# Mutating a minibinder against a Pseudomonas DUF2384 protein

The target is a DUF2384 domain-containing protein from Pseudomonas monteilii, and the sequence may cover just one domain.

Target sequence: MDHSERVWLLAEQVLGDKVKAAIWLSLPRADFDGCSAAEILGERNGCQRVIELLERLLNEHAGCTALAKATALH

Its site is largely helical, with adjoining loops, and mixes hydrophobic and charged side chains. A 90-residue minibinder meets it with helices 1 and 3.

Starting design: SRELVLRWFFRIRRLLKKAIKEGDAEGAYRLVREAMKEVKKEIKDKEDLLLLKAMIAHMYRANFKKAHGLSDEEADKLLERMKEVLKEFD

In silico complex, binder last:
């Protein structure tokens, strides 16, 4: 799987749908010096930077979900 | 394909930079209309077209808002105008 395809799949997973993922990728970000994630994809190491951001966001969601499930077991 | 969506997004982003910097909204809409004629020849997938339109509209809003210090209300008017332009190419 190439890095660009992985970016799209992760963004959809984090944002919940494909349109929201596309919009998220198109918006300028301060941590990319005003560039969008989509703009970063074309730069050296840009896909990896975006993947790392999405993986952090996904892990934060997974952590919150896991805590909620553990609470419900009791 | 998602690669084709990104290629057109980058082309249109570059195409719009000067018009956005200059505050030339009417110029931006003209450029998008011209570009979408070519987009429709290459992007046949309805979902890919929907994604590209969403990306163009929201990139336009965000960059125009930042470049000119617009309020959310002013930026939303530009967004809605761009959405109207993009609807011409369903």
């Amino acid at each position: 799987m190439d890095h660009s395809e992985r970016v799209w799949l992760l963004a959809e997973q984090v944002l919940g749908d494909k349109v929201k993922a596309a919009i998220w990728l198109s918006l300028p970000r301060a941590d990319f010096d005003g560039c969008s994630a989509a703009e970063i994809l074309g730069e050296r190491n840009g896909c990896q930077r975006v993947i790392e951001l999405l993986e952090r966001l996904l892990n934060e969601h997974a952590g919150c979900t896991a805590l909620a499930k553990a609470t419900a077991l009791h | 394909s998602r690669e084709l969506v990104l290629r057109w997004f980058f082309r249109i982003r570059r195409l719009l930079k000067k018009a956005i910097k200059e505050g030339d909204a009417e110029g931006a809409y003209r450029l998008v209309r011209e570009a979408m004629k070519e987009v429709k020849k290459e992007i046949k997938d309805k979902e890919d077209l929907l994604l590209l339109k969403a990306m163009i509209a929201h990139m336009y809003r965000a960059n125009f808002k930042k470049a000119h210090g617009l309020s959310d209300e002013e930026a939303d008017k530009l967004l809605e105008r761009m959405k109207e332009v993009l609807k011409e190419f369903d």

Binder helix 1 lies against the target's Trp8, Ser26, Ala38, Glu39 and Leu41, while helix 3 follows the stretch from Lys18 to Pro28. All structures and binding outcomes here are computed rather than measured.

## Step 1

What happens to binding when the binder carries Phe9Met?

Result: Predicted binding stays level. On helix 1, Phe9 rests against the target's Ser26 and Ala38, whereas methionine only grazes Ala38. The ring appears dispensable, but the starting design stays.

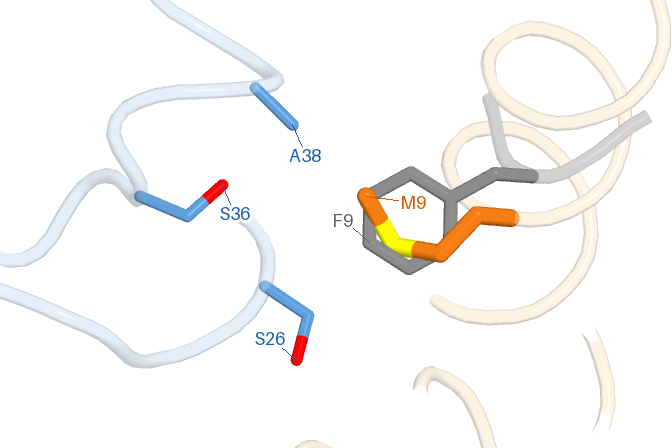
Phe9Met, with the old side chain gray, the new one orange, and target Ser26, Ser36 and Ala38 blue. Each close-up shows one of several predicted models, with close polar atoms joined by dashes; the description keeps to bonds found in a majority of the models.

## Step 2

Does Leu6Phe + Phe9Tyr leave binding intact?

Result: No, it severely impairs predicted binding. On helix 1, Phe6 keeps leucine's contacts with target Trp8 and Leu41 and adds Ser4, Leu25 and Ala38. Tyr9 adds a hydrogen bond to the target's Ser26 backbone. These gains do not explain the loss, though binder Glu3 now approaches the like-charged target Asp2.

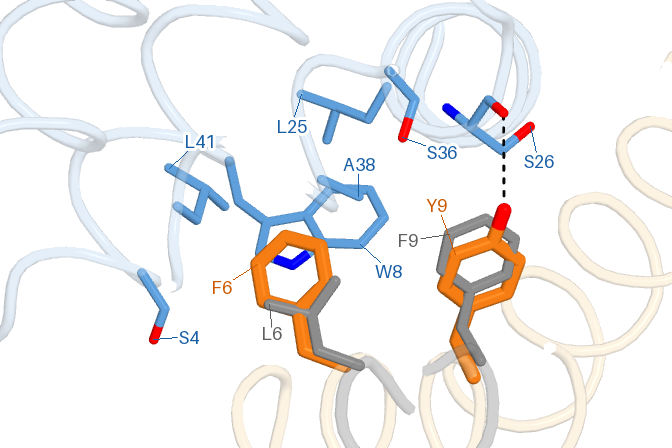
Leu6Phe + Phe9Tyr among target Trp8, Ser26, Ala38 and Leu41.

## Step 3

Is Ala54Leu + His58Asp likely to strengthen binding?

Result: No, it is predicted to weaken it greatly. Both original helix 3 residues touch target Ile23, and the variant cannot be placed reliably. Added bulk or a short, charged side chain beside that hydrophobic residue could be responsible.

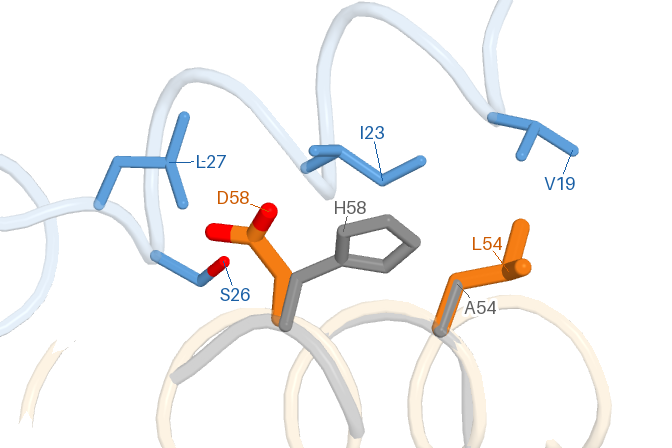
Ala54Leu + His58Asp laid onto the earlier pose, near target Val19, Ile23, Ser26 and Leu27.

## Step 4

Does Leu51Met + His58Leu weaken or strengthen binding?

Result: It weakens modelled binding. On helix 3, Met51 adds target Trp8 to leucine's contacts, and Leu58 reaches beyond target Ile23 to Ser26 and Leu27. However, binder Leu50 and Ala54 lose target Val19 and Ile23, suggesting that the helix sits less well.

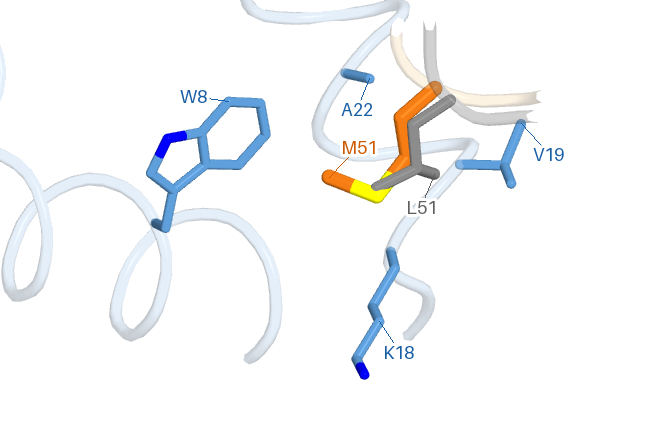
Leu51Met beside target Trp8, Lys18, Val19 and Ala22.

## Step 5

If we swap in Phe9Arg + Lys66Glu, does the binder hold on any differently?

Result: Yes, its predicted hold loosens. Arg9 trades contact with target Ala38 for hydrogen bonds to Ser26 and Ser36 and a salt bridge to Glu39. On helix 3, Glu66 loses lysine's faint contact with target Gly34. Binder Arg13 and Ala54 also lose packing, which the new polar bonds may not repay.

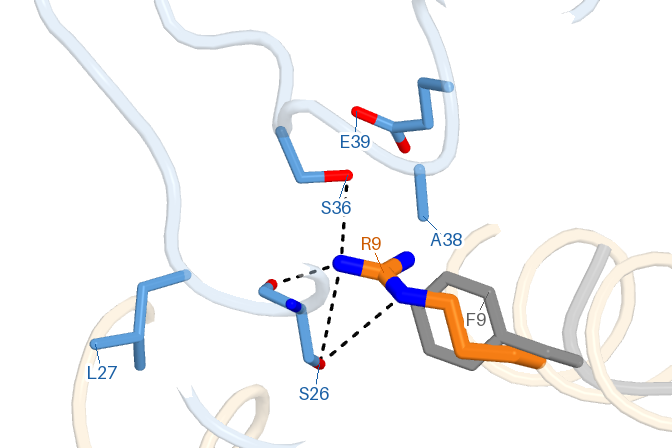
Phe9Arg near target Ser26, Ser36, Ala38 and Glu39.

## Step 6

Does Arg2Gly + Ala62Met render the binder less effective?

Result: Yes, far less effective in the prediction, with no dependable bound arrangement. Arg2 originally leans on target Trp8, and Ala62 on target Pro28. Glycine removes a side chain and may loosen the start of helix 1, but neither mutation's effect is isolated.

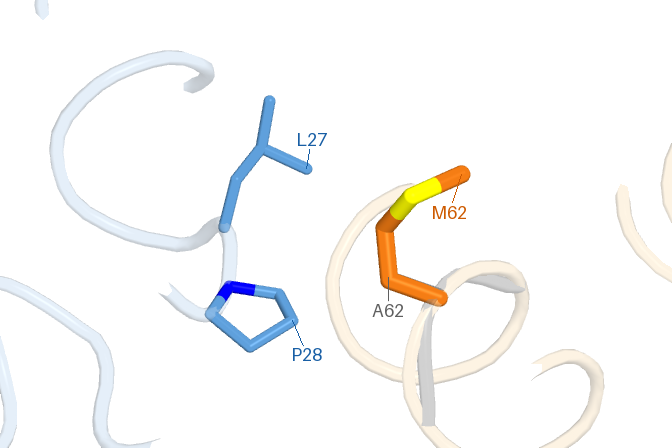
Ala62Met laid onto the earlier pose, beside target Leu27 and Pro28.

## Step 7

What happens to binding with Glu47Gln?

Result: It is expected to stay level. Glutamine still lies against target Lys18 but gives up the salt bridge, so this helix 3 charge pair seems to contribute little.

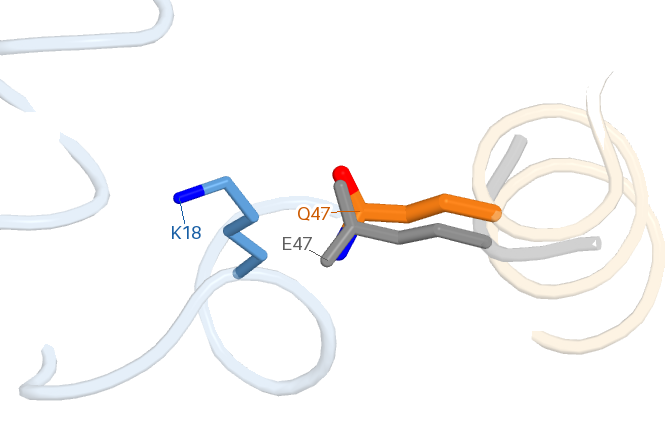
Glu47Gln beside target Lys18.

## Step 8

Does His58Ile leave binding intact?

Result: No, computed binding falls sharply. Isoleucine keeps target Ile23 and adds Leu27, yet binder Leu50 and Ala54 lose their contacts, as in step 4. A branched hydrophobic side chain here may shift helix 3.

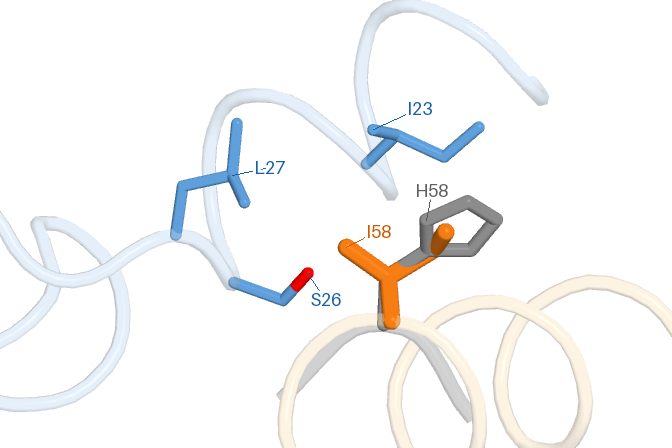
His58Ile near target Ile23, Ser26 and Leu27.

## Step 9

Is Leu51Gln likely to strengthen binding?

Result: No, predicted binding is much weaker. Leucine covers the target's Lys18, Val19 and Ala22, while glutamine retains only Ala22. A polar amide probably suits this patch poorly, since even lysine offers a hydrocarbon stem.

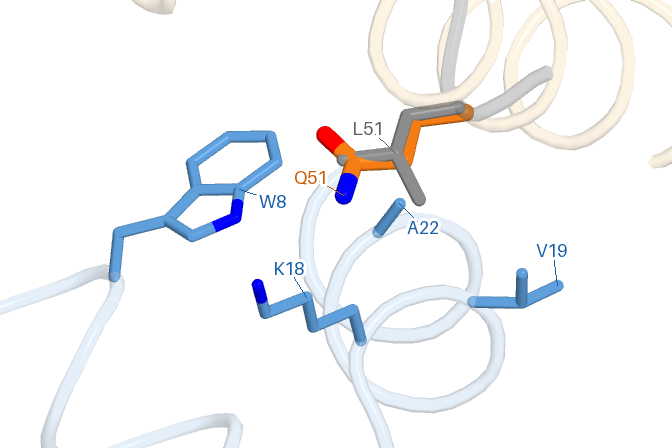
Leu51Gln among target Trp8, Lys18, Val19 and Ala22.

## Step 10

Does Met55Tyr + Asn63Leu weaken or strengthen binding?

Result: It greatly weakens predicted binding, and no convincing complex emerges. On helix 3, Met55 nestles among target Trp8, Ala22 and Ser26, while Asn63 only brushes target Pro28. A rigid ring may not fit where flexible methionine does, although Asn63Leu could contribute.

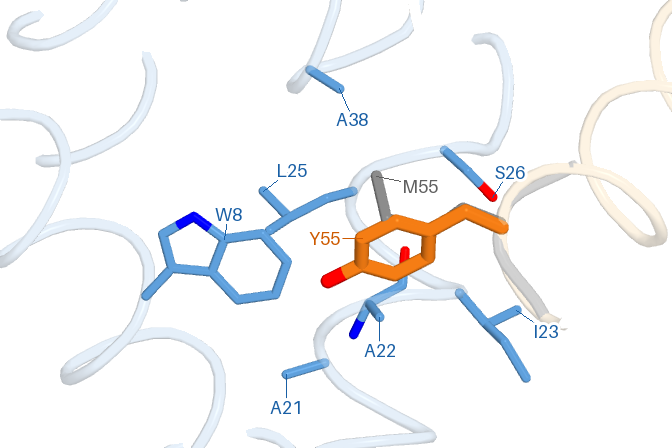
Met55Tyr laid onto the earlier pose, among target Trp8, Ala22, Leu25 and Ser26.

## Step 11

With Ala62Leu swapped in, does the binder hold on any differently?

Result: Yes, it is predicted to hold on better. Alanine reaches only target Pro28, whereas leucine extends from helix 3 to Leu27 too. Covering this hydrophobic loop seems to outweigh some lost packing at binder Phe9, Arg13 and Met55. This becomes the best design so far, and Ala62Leu is carried forward.

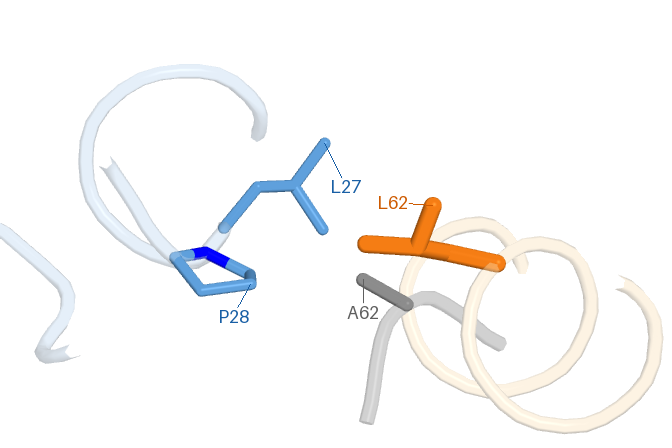
Ala62Leu beside target Leu27 and Pro28.

## Step 12

Does Glu47Phe render the binder less effective?

Result: Yes, modelled binding is far poorer. Phenylalanine touches target Lys18 without a salt bridge, while binder Leu51 loses Lys18 and binder Leu6 loses target Ala38. Glutamine gives up the same bridge harmlessly in step 7, so the bulky, nonpolar ring is the likelier problem.

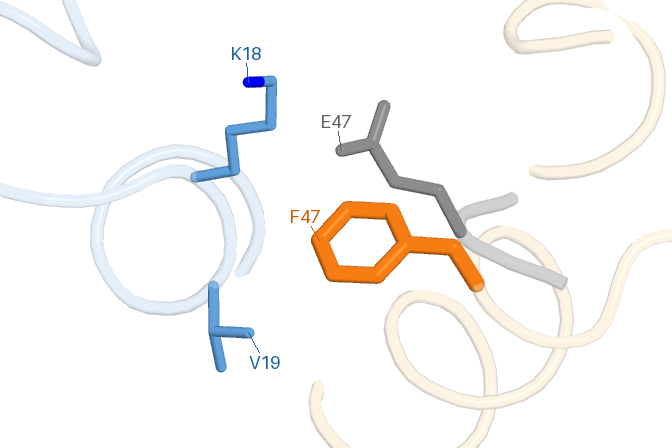
Glu47Phe near target Lys18 and Val19.

## Step 13

What happens to binding when the binder carries Phe10Arg + Met59Gly?

Result: Predicted binding improves. On helix 1, Arg10 keeps phenylalanine's contacts with target Ala38 and Glu39, adds Gly42, and hydrogen-bonds to the Ala38 backbone. Binder position 59, on helix 3, only skims the target before and after. Binder Val5, Leu6 and Phe9 gain packing while Glu47 and Leu50 lose some, suggesting that helix 1 settles closer. Neither mutation can be credited alone, and both join Ala62Leu in the best design so far.

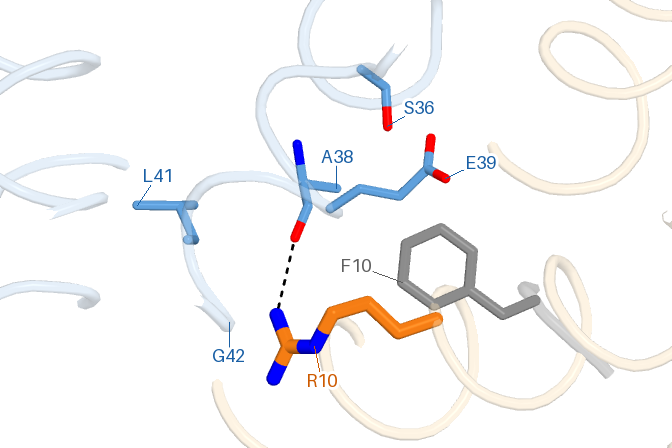
Phe10Arg near target Ala38, Glu39 and Gly42.

## Step 14

Does Glu3Tyr + Arg10Asn leave binding intact?

Result: No, it badly impairs computed binding. On helix 1, Tyr3 removes a like charge near target Asp2 but hardly reaches target Ser4. Asn10 keeps the backbone hydrogen bond yet loses arginine's packing against target Ala38, Glu39 and Gly42. Arginine's length may matter, though tyrosine could share the blame.

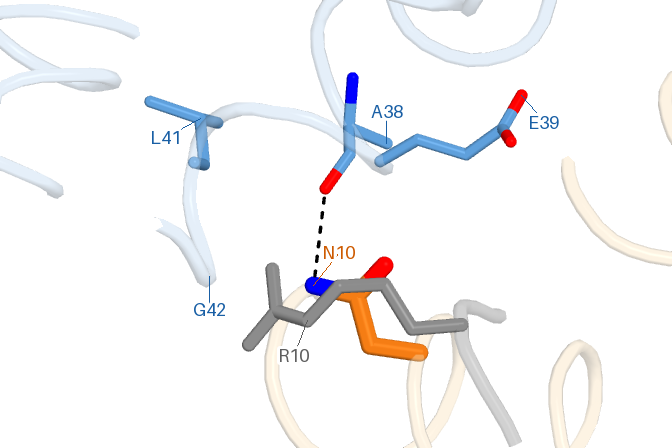
Arg10Asn near target Ala38, Glu39, Leu41 and Gly42.

## Step 15

Is Glu3Asn + His58Glu likely to strengthen binding?

Result: No, it is predicted to be neutral and is not kept. Asn3 removes the like charge near target Asp2, and Glu58 preserves histidine's contact with target Ile23. Given the earlier aspartate, leucine and isoleucine variants, position 58 may prefer a polar side chain with some reach.

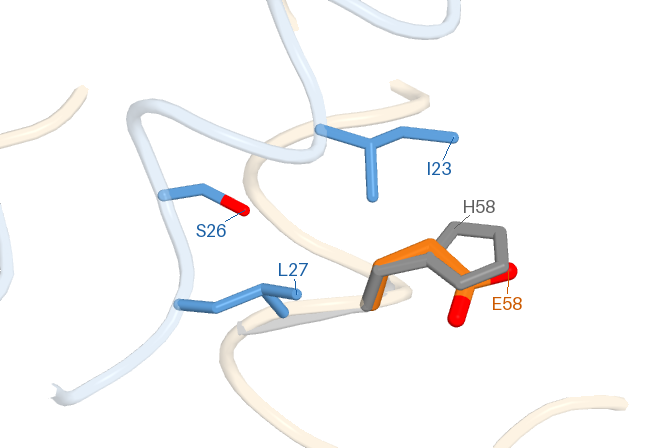
His58Glu beside target Ile23, Ser26 and Leu27.

## Step 16

Does Arg13Leu weaken or strengthen binding?

Result: Neither; modelled binding is steady, and Arg13 stays. Leucine on helix 1 still touches target Glu39 but cannot form a salt bridge. Binder Lys17 takes up that pairing, which may compensate.

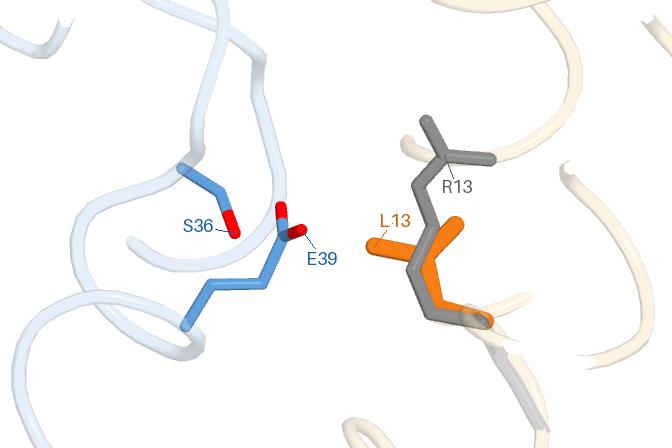
Arg13Leu near target Ser36 and Glu39.

## Step 17

If we swap in Glu3Met + Met55Glu, does the binder hold on any differently?

Result: Yes, its predicted hold is far weaker, with no trustworthy placement. Met55 contacts target Trp8, Ala22, Leu25 and Ser26, a mostly nonpolar pocket where burying a charge is probably costly. An effect of Glu3Met, near target Asp2, cannot be excluded.

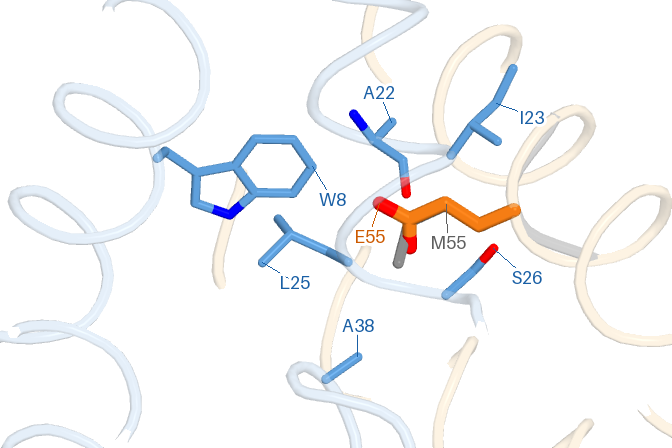
Met55Glu laid onto the earlier pose, among target Trp8, Ala22, Leu25 and Ser26.

## What this target wants from a binder

The best design overall carries Phe10Arg + Met59Gly + Ala62Leu and is predicted to bind far better than the start.

Final design: SRELVLRWFRRIRRLLKKAIKEGDAEGAYRLVREAMKEVKKEIKDKEDLLLLKAMIAHGYRLNFKKAHGLSDEEADKLLERMKEVLKEFD

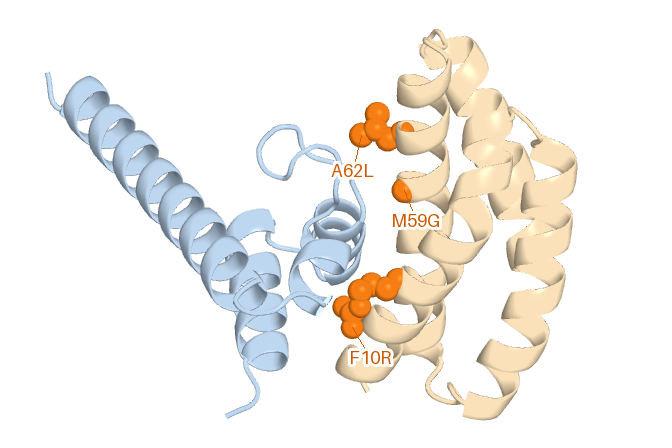
The final complex, with the target pale blue, the binder pale orange and side chains that differ from the start as orange spheres.

On binder helix 3, the predictions favor hydrophobic side chains: Leu51 against target Val19 and Ala22, Met55 beside target Trp8, and Leu62 over target Leu27 and Pro28. Binder positions 47 and 58 fare better when polar, with glutamate or glutamine at 47 and histidine or possibly glutamate at 58.

On helix 1, they favor Leu6 against target Trp8 and Leu41, and a long Arg10 along target Ala38 to Gly42, whose benefit is seen only together with Gly59. The binder's Phe9 ring and the salt bridges from Arg13 and Glu47 each appear replaceable.

The predictions argue against glutamine at 51, isoleucine at 58 and phenylalanine at 47, and less certainly, from paired mutations, against a ring or negative charge at 55. Extra contacts alone do not ensure better predicted binding, particularly when binder Ala54 loses touch with target Ile23.